The target was glutathione S-transferase, a member of an enzyme family known for attaching glutathione to reactive compounds. Its binding site was formed by several helices and adjoining loops, which presented a mixture of aromatic, aliphatic and charged side chains.

Target sequence: MTRLFGFYTQNTLKCLYTLEELGTDYDFHLVDLFKGEQRQDDFLKLNPVGKVPVLQVGDESLFESGAICRYLANAAGSDSYPADPMDRAKVDQWMDFFSVHLGHWLNTQYFENVIKVKAQMGEPNMEKCAEARKFALTQMAIVDTHLAEHTYLCGDQLTIADLFAFAYIEQVEHLDFSWNDFPHAKAWFDRIESRGSIQRGRAKVTPL

Starting binder sequence: MDESERRFEELEEELARYIERRGIDPETAQRLRLVVYVLFFAPDMDDDDVEEFQEQNDEDDLAMEAYEFMREFYRR

Backbone model:
Amino acid sequence: MTRLFGFYTQNTLKCLYTLEELGTDYDFHLVDLFKGEQRQDDFLKLNPVGKVPVLQVGDESLFESGAICRYLANAAGSDSYPADPMDRAKVDQWMDFFSVHLGHWLNTQYFENVIKVKAQMGEPNMEKCAEARKFALTQMAIVDTHLAEHTYLCGDQLTIADLFAFAYIEQVEHLDFSWNDFPHAKAWFDRIESRGSIQRGRAKVTPL
Amino acid sequence: MDESERRFEELEEELARYIERRGIDPETAQRLRLVVYVLFFAPDMDDDDVEEFQEQNDEDDLAMEAYEFMREFYRR
């Protein structure tokens, strides 16, 4: 039995995209963050950090969305996380780049300029937003230049890096951002977005 | 108009009709809107951002009402 514990949030969505792309049979179990369910004793036995997502496979549990995505592709024997050491390292390189760099800057802008404004959580930190935007645009240009020469992040075939990255990059649809400056990334984005796995994953993060 | 902006405007219109239909008082309606907005934007949010919203707003009693509305909205 494979069960994903999650909420309607970005890191859960990364795992949903991967599950749907692989065609893995799974059960989605809602952990309601508004009710603090991630802090209850039964959930903390699965993940003592008190965060979603968590993957449960039999009696084992695994947290961190990147680790979960890698496990799922490995367990499926999928080329979306290739076995060759260098090919695998290239997938890890892009996943880490998004987790540590570009994704961080997109998340910062999304929280400050979209969430704080819409949910009335105080004033955006304008200096923080300007810094995040500067780094995000620089790093998007790097991604765009790379995708001018490659269909997917790691070459001619889709990998889990593309699905993982897509979950970060789709935030730009709500930010001060223009695809006109990044035409190759746009072509890539449309290619990923058109996949049934993306559509099915998005449906799972729609409230019941 | 951007597709996501159009979709959010639809959300706002449908929520206004939902609030009127259910006879929700103005103070509760304002708090319900914020939960609904967070749920609409949640797919691109970090868990920590949802937790920060909850710490500031204590809206767990409105979550079920918000889920009910969101189910209706996405069924269209």
């Amino acid at each position: 039995m494979t069960r994903l514990f999650g909420f309607y949030t970005q890191n859960t969505l990364k795992c949903l995209y991967t599950l749907e792309e692989l065609g893995t049979d799974y059960d989605f179990h809602l952990v309601d963050l508004f009710k603090g369910e991630q802090r209850q004793d039964d959930f903390l036995k699965l993940n003592p950090v008190g965060k979603v997502p968590v993957l449960q496979v039999g009696d084992e549990s695994l947290f961190e969305s990147g680790a979960i995505c890698r496990y799922l592709a490995n367990a499926a024997g999928s080329d979306s996380y290739p076995a060759d050491p260098m090919d695998r390292a290239k997938v890890d390189q892009w996943m880490d780049f998004f987790s540590v760099h570009l994704g961080h800057w997109l998340n910062t802008q999304y929280f400050e300029n979209v969430i704080k404004v819409k949910a009335q959580m105080g004033e955006p930190n304008m200096e923080k937003c300007a810094e995040a935007r500067k780094f995000a645009l620089t790093q998007m240009a790097i991604v765009d230049t790379h995708l001018a020469e490659h269909t997917y992040l790691c070459g001619d075939q889709l990998t889990i890096a593309d699905l993982f990255a897509f979950a970060y990059i789709e935030q730009v649809e709500h930010l001060d951002f223009s695809w006109n400056d990044f035409p190759h990334a746009k072509a890539w984005f449309d290619r990923i977005e058109s996949r049934g796995s993306i559509q099915r994953g998005r449906a799972k993060v729609t409230p019941l | 108009m951007d597709e996501s902006e159009r979709r959010f405007e639809e959300l706002e219109e449908e929520l206004a009709r939902y609030i009127e239909r259910r006879g929700i008082d103005p103070e509760t309606a304002q708090r319900l809107r914020l939960v609904v907005y967070v749920l609409f934007f949640a797919p691109d949010m970090d868990d920590d951002d949802v937790e920060e919203f909850q710490e500031q707003n204590d809206e767990d009693d409105l979550a079920m009402e918000a889920y009910e509305f969101m189910r209706e909205f996405y069924r269209r």

The binder was a helical miniprotein of 76 residues that met the target chiefly through its second, third and fourth helices. All structures and effects on binding were computed, not measured. Each trial altered the parent sequence, meaning the best design up to that point.

Carrying serine in place of Asp44, the binder of the first trial was predicted to bind better than the starting design. The aspartate, at the end of helix 2, had lain close to the target's Glu170. Serine kept the contact with target Tyr110 and the backbone hydrogen bond to Gln171, probably while relieving repulsion between the two acids. The substitution was retained.

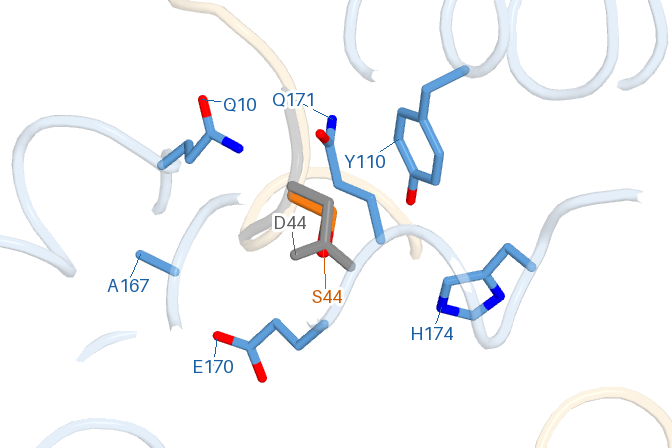
Serine (orange) in place of binder Asp44 (gray), with target residues in blue, including Tyr110, Glu170 and Gln171. These views use one predicted model apiece and draw its polar contacts as dashes; a bond that most other predictions lack is treated as absent in the text.

Modelled binding with methionine in place of Ala63 was impaired. Both side chains, in helix 4, touched the target's Phe34, but with methionine the binder's Asp60 and Met64 lost contact with target Lys35. The larger residue may have held this part of the helix away from the surface, and alanine was kept.

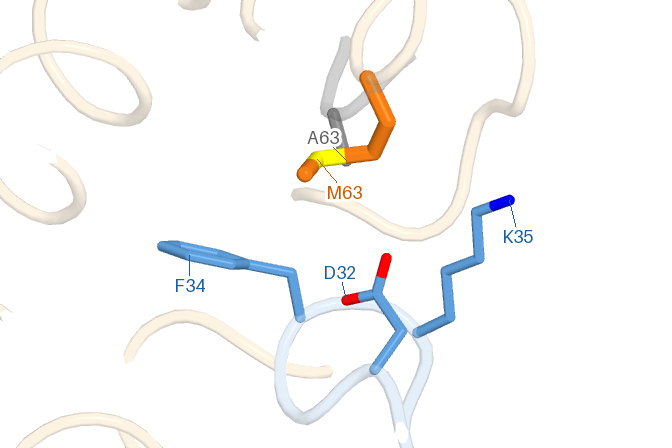
Methionine in place of binder Ala63, with target Asp32, Phe34 and Lys35.

If lysine stood in place of Tyr67, binding was expected to fall. This helix 4 tyrosine had rested against the target's Tyr8, Asp32 and Phe34 and formed a hydrogen bond with Asp32. Lysine offered only a salt bridge to Asp32, which apparently could not repay the loss of aromatic packing. Tyrosine remained.

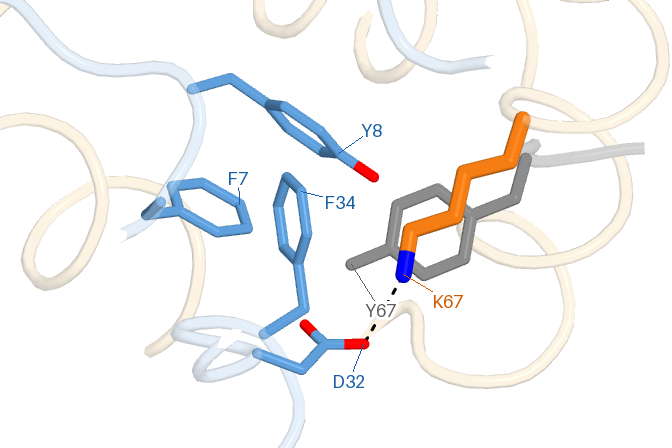
Lysine in place of binder Tyr67, with target Phe7, Tyr8, Asp32 and Phe34.

When lysine was introduced in place of Phe41, predicted binding weakened. From helix 2, the ring had nestled among the target's Tyr110, Val114, Ile115, Lys118 and His174. Lysine kept the backbone hydrogen bond to Tyr110 and added a hydrogen bond to His174, but packed against Ile115 alone. New contacts from binder Tyr37 seemed not to compensate, and the substitution was discarded.

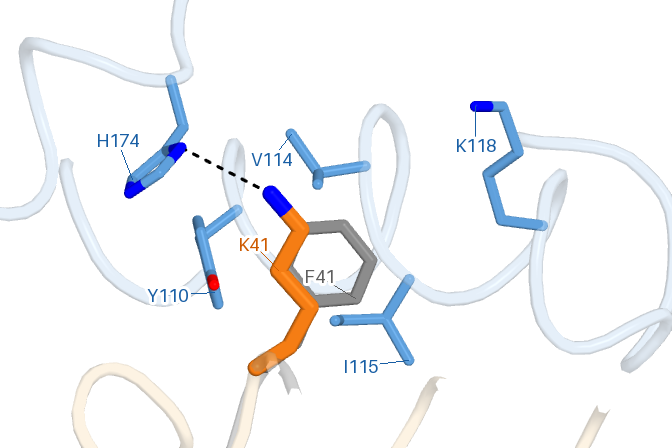
Lysine in place of binder Phe41, with target Tyr110, Val114, Ile115, Lys118 and His174.

The next trial examined threonine in place of Asp49. Computed binding was greatly diminished, and the parent sequence stood. The aspartate had lain against the target's Phe111, but the variant could not be placed reliably, so its contacts were unknown. Threonine branches next to the backbone and may have suited helix 3 poorly.

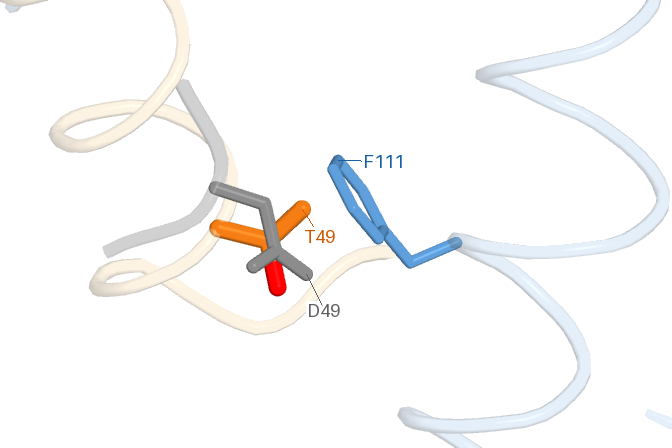
Threonine in place of binder Asp49, with target Phe111.

Phenylalanine in place of Leu34 was predicted to render the binder far less able to bind than the parent sequence. Leucine, in helix 2, had fitted against the target's Ala119 and Gln120. No dependable arrangement emerged for the variant, so crowding by the rigid ring was only a possible explanation. Leucine was kept.

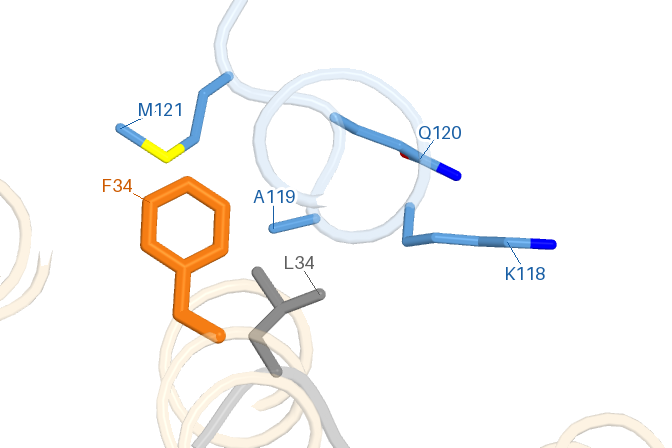
Phenylalanine in place of binder Leu34, with target Ala119, Gln120 and Met121.

Carrying valine in place of Phe53, the binder had lower predicted affinity than the parent sequence. The helix 3 ring had spanned the target's Phe34, Ala119 and Met121, whereas valine reached only Met121. Hydrophobic character without sufficient reach appeared inadequate here, and valine was not adopted.

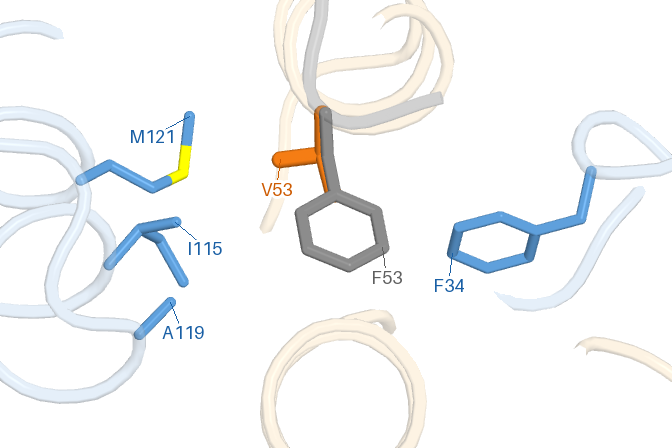
Valine in place of binder Phe53, with target Phe34, Ala119 and Met121.

Modelled binding with proline in place of Ser44 was severely impaired. Serine had touched the target's Tyr110 and made a backbone hydrogen bond to Gln171; the variant gave no trustworthy complex. Proline lacks an amide hydrogen and restricts the backbone, so placing it directly after binder Pro43 may have distorted this segment. Serine stayed.

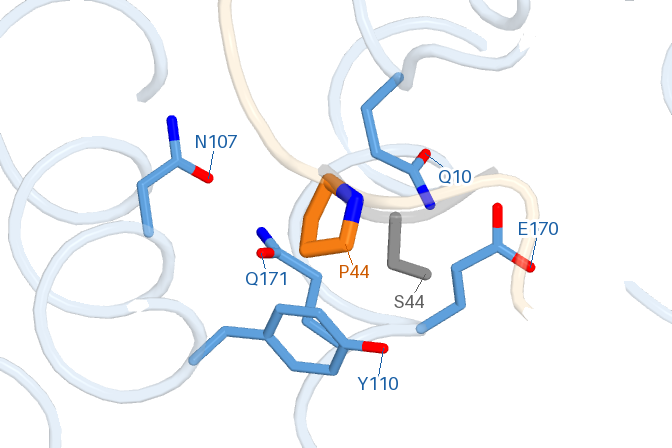
Proline in place of binder Ser44, with target Gln10, Tyr110 and Gln171.

If methionine stood in place of Leu39 and tyrosine in place of Phe53, binding was expected to fall sharply. Both original residues had contacted the target's Phe34, with leucine also meeting Tyr8 and phenylalanine meeting Ala119 and Met121. The variant's position on the target was uncertain, and the loss could not be assigned to either substitution. Neither was kept.

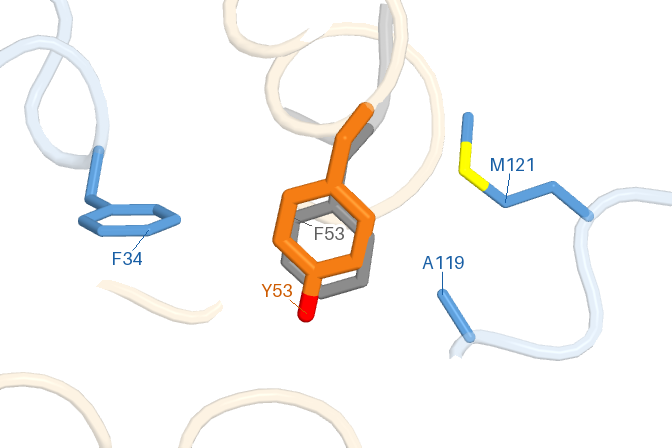
Tyrosine in place of binder Phe53, with target Phe34, Ala119 and Met121.

When serine was introduced in place of Asp2, predicted binding improved, and the substitution entered the parent sequence. Either residue, near the binder's amino terminus, only grazed the target's Glu173. Removing a negative charge near that glutamate may have helped, although the contacts themselves did not explain the gain.

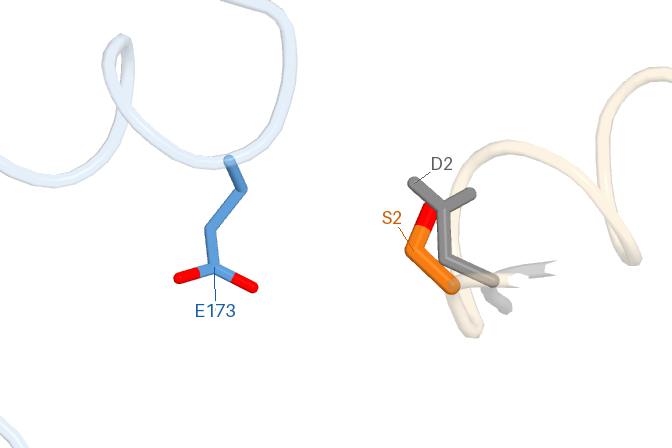
Serine in place of binder Asp2, with target Glu173.

The following trial examined aspartate in place of Met64. Computed binding was enhanced. In the parent sequence this helix 4 methionine merely brushed the target's Lys35, whereas aspartate formed a salt bridge with it. Pairing opposite charges plausibly outweighed a lost contact between binder Glu52 and target Phe111. The aspartate was carried forward.

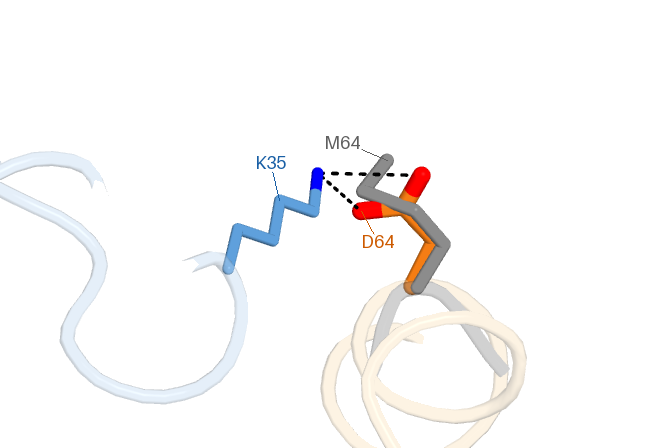
Aspartate in place of binder Met64, with target Lys35.

Isoleucine in place of Phe53, together with tyrosine in place of Gln54, was predicted to make binding much weaker. Isoleucine kept the target's Met121 and gained Phe111 but gave up Phe34 and Ala119, while tyrosine touched Phe34 as glutamine had. The losses echoed those seen with valine, although the two helix 3 substitutions could not be judged separately. Both were discarded.

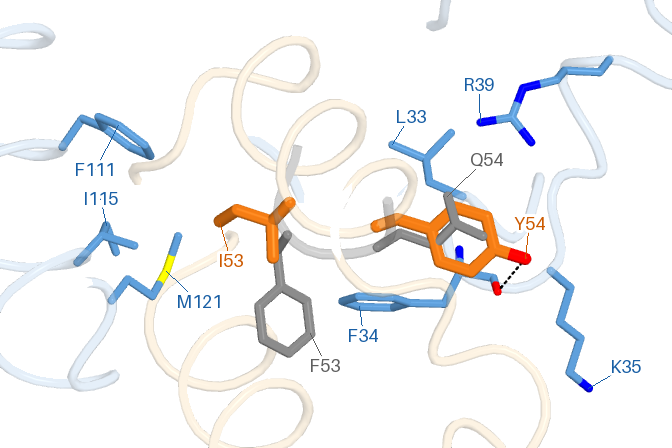
Isoleucine and tyrosine in place of binder Phe53 and Gln54, with target Phe34, Phe111 and Met121.

Carrying serine in place of Met45, the binder was modelled as binding less well than the parent sequence. This loop residue still paired its backbone with that of target Gln10 and touched Tyr110 and Ile115. Nearby, however, binder Phe41 lost target Ile115 and binder Ala42 lost target Tyr8, while other contacts formed. Methionine's bulk may have supported the surrounding packing, and it was retained.

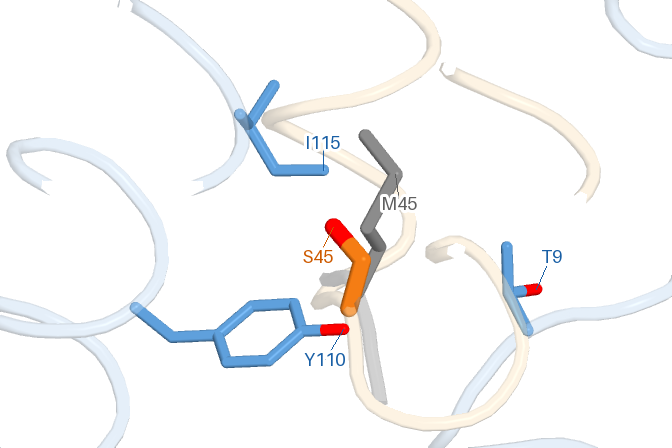
Serine in place of binder Met45, with target Thr9, Tyr110 and Ile115.

Predicted binding with leucine in place of Ser44 and serine in place of Asp60 was improved. Leucine preserved the contacts with the target's Tyr110 and Gln171, including the backbone hydrogen bond, and also lay against Glu170 without bringing a like charge. Position 60, in helix 4, remained at the fringe of target Phe34 and Lys35. Either substitution could have supplied the gain, and both joined the parent sequence.

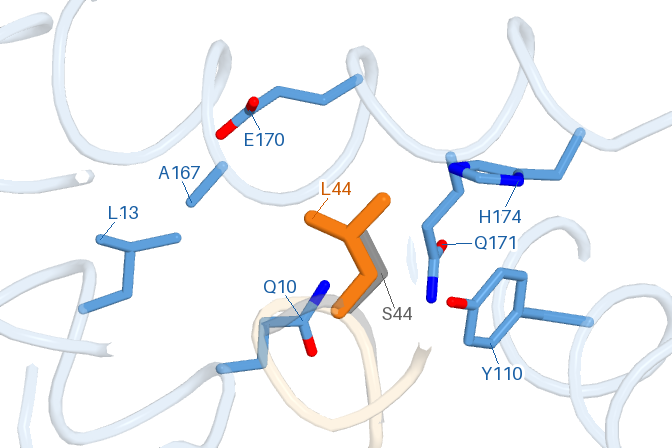
Leucine in place of binder Ser44, with target Tyr110, Glu170 and Gln171.

If valine stood in place of Gln56, binding was expected to decline. Glutamine had lightly touched the target's Met121, whereas valine made no lasting contact, and binder Asp47 and Ala63 lost target Leu33 and Phe34, respectively. Valine's low helical preference may have disturbed helix 3. Glutamine was kept.

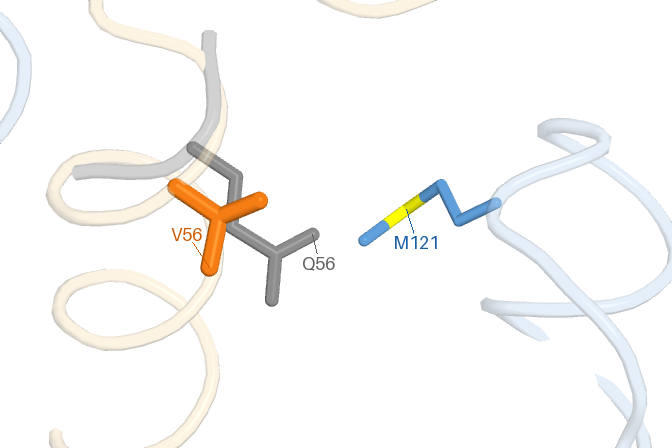
Valine in place of binder Gln56, with target Met121.

When serine was introduced in place of Glu59, modelled binding improved. The glutamate, in the loop before helix 4, had no persistent partner on the target, and serine made only glancing contact with Phe34. Binder Tyr37 meanwhile lost target Lys118, so the contacts offered no clear explanation. Serine was carried forward.

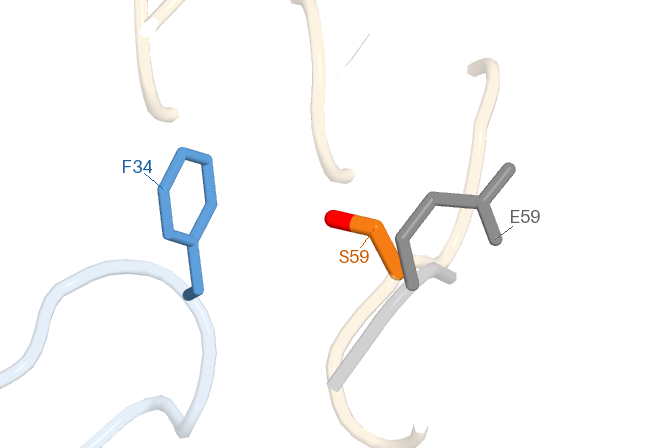
Serine in place of binder Glu59, with target Phe34.

Another trial examined glutamine in place of Leu39. Computed binding was diminished. Both residues reached the target's Phe34 from helix 2, but in the variant binder Ala63 no longer touched that ring. A polar amide was probably a poorer partner for the aromatic surface, and leucine remained.

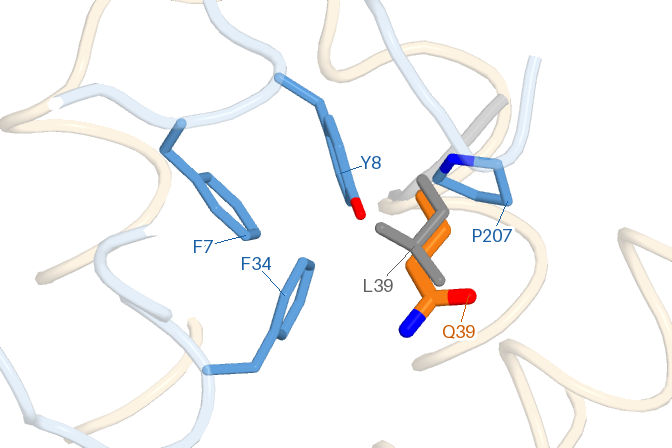
Glutamine in place of binder Leu39, with target Phe7, Tyr8, Phe34 and Pro207.

Tyrosine in place of Asp47 was predicted to leave the binder weaker than the parent sequence. At the start of helix 3, aspartate had touched the target's Leu33 and hydrogen-bonded to Thr9. Tyrosine traded that bond for one to the backbone of target Gly50 and added packing against Lys51 and Val52. However, binder Val50 lost target Phe34, and binder Glu51 lost its salt bridge to target Lys51. The ring apparently cost more than it added and was not kept.

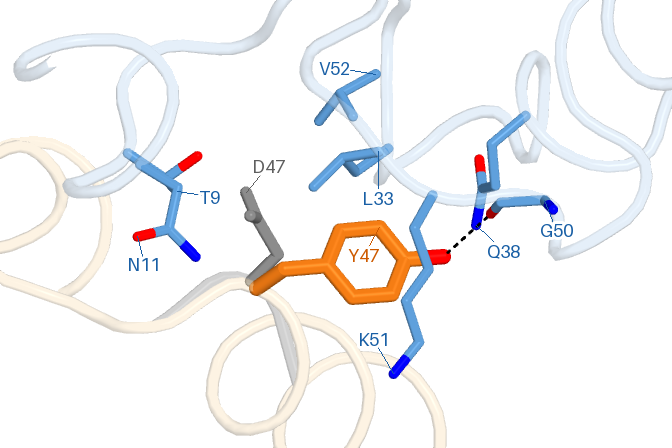
Tyrosine in place of binder Asp47, with target Thr9, Leu33, Gly50, Lys51 and Val52.

The best design overall carried serine in place of Asp2, Glu59 and Asp60, leucine in place of Asp44, and aspartate in place of Met64. It was predicted to bind far better than the starting design, and its interface was modelled with confidence.

Final binder sequence: MSESERRFEELEEELARYIERRGIDPETAQRLRLVVYVLFFAPLMDDDDVEEFQEQNDSSDLADEAYEFMREFYRR

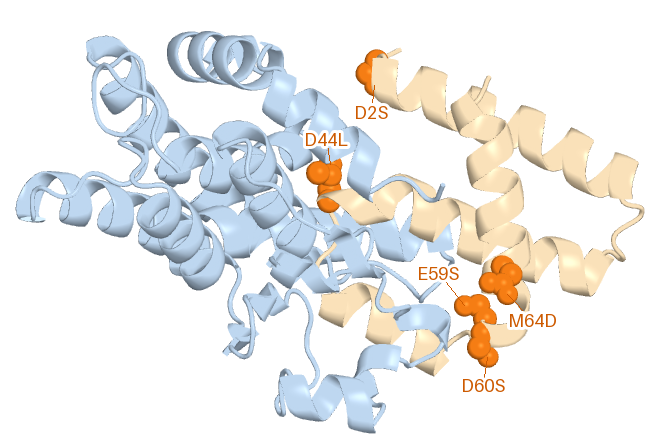
The final complex, with the target pale blue, the binder pale orange and side chains differing from the start as orange spheres.

The predictions favored an interface carried by aromatic binder residues: Phe41 against the target's Tyr110, Val114 and Ile115, Phe53 spanning target Phe34 and Met121, and Tyr67 beside target Tyr8 and Asp32. Around these, they preferred leucine at binder positions 34 and 39, methionine at 45, glutamine at 56 and a small alanine at 63.

Their preference for charge depended on location. They favored an uncharged serine or leucine at binder position 44, near target Glu170, and serines at 2, 59 and 60, although Leu44 and Ser60 were tested only together. Aspartate was preferred at 47, at 49 and at 64, where it paired with target Lys35. The predictions argued against replacing the central aromatic rings with smaller or charged side chains, adding bulk at 34, 47 or 63, placing proline at 44, and putting residues that branch next to the backbone at 49 or 56.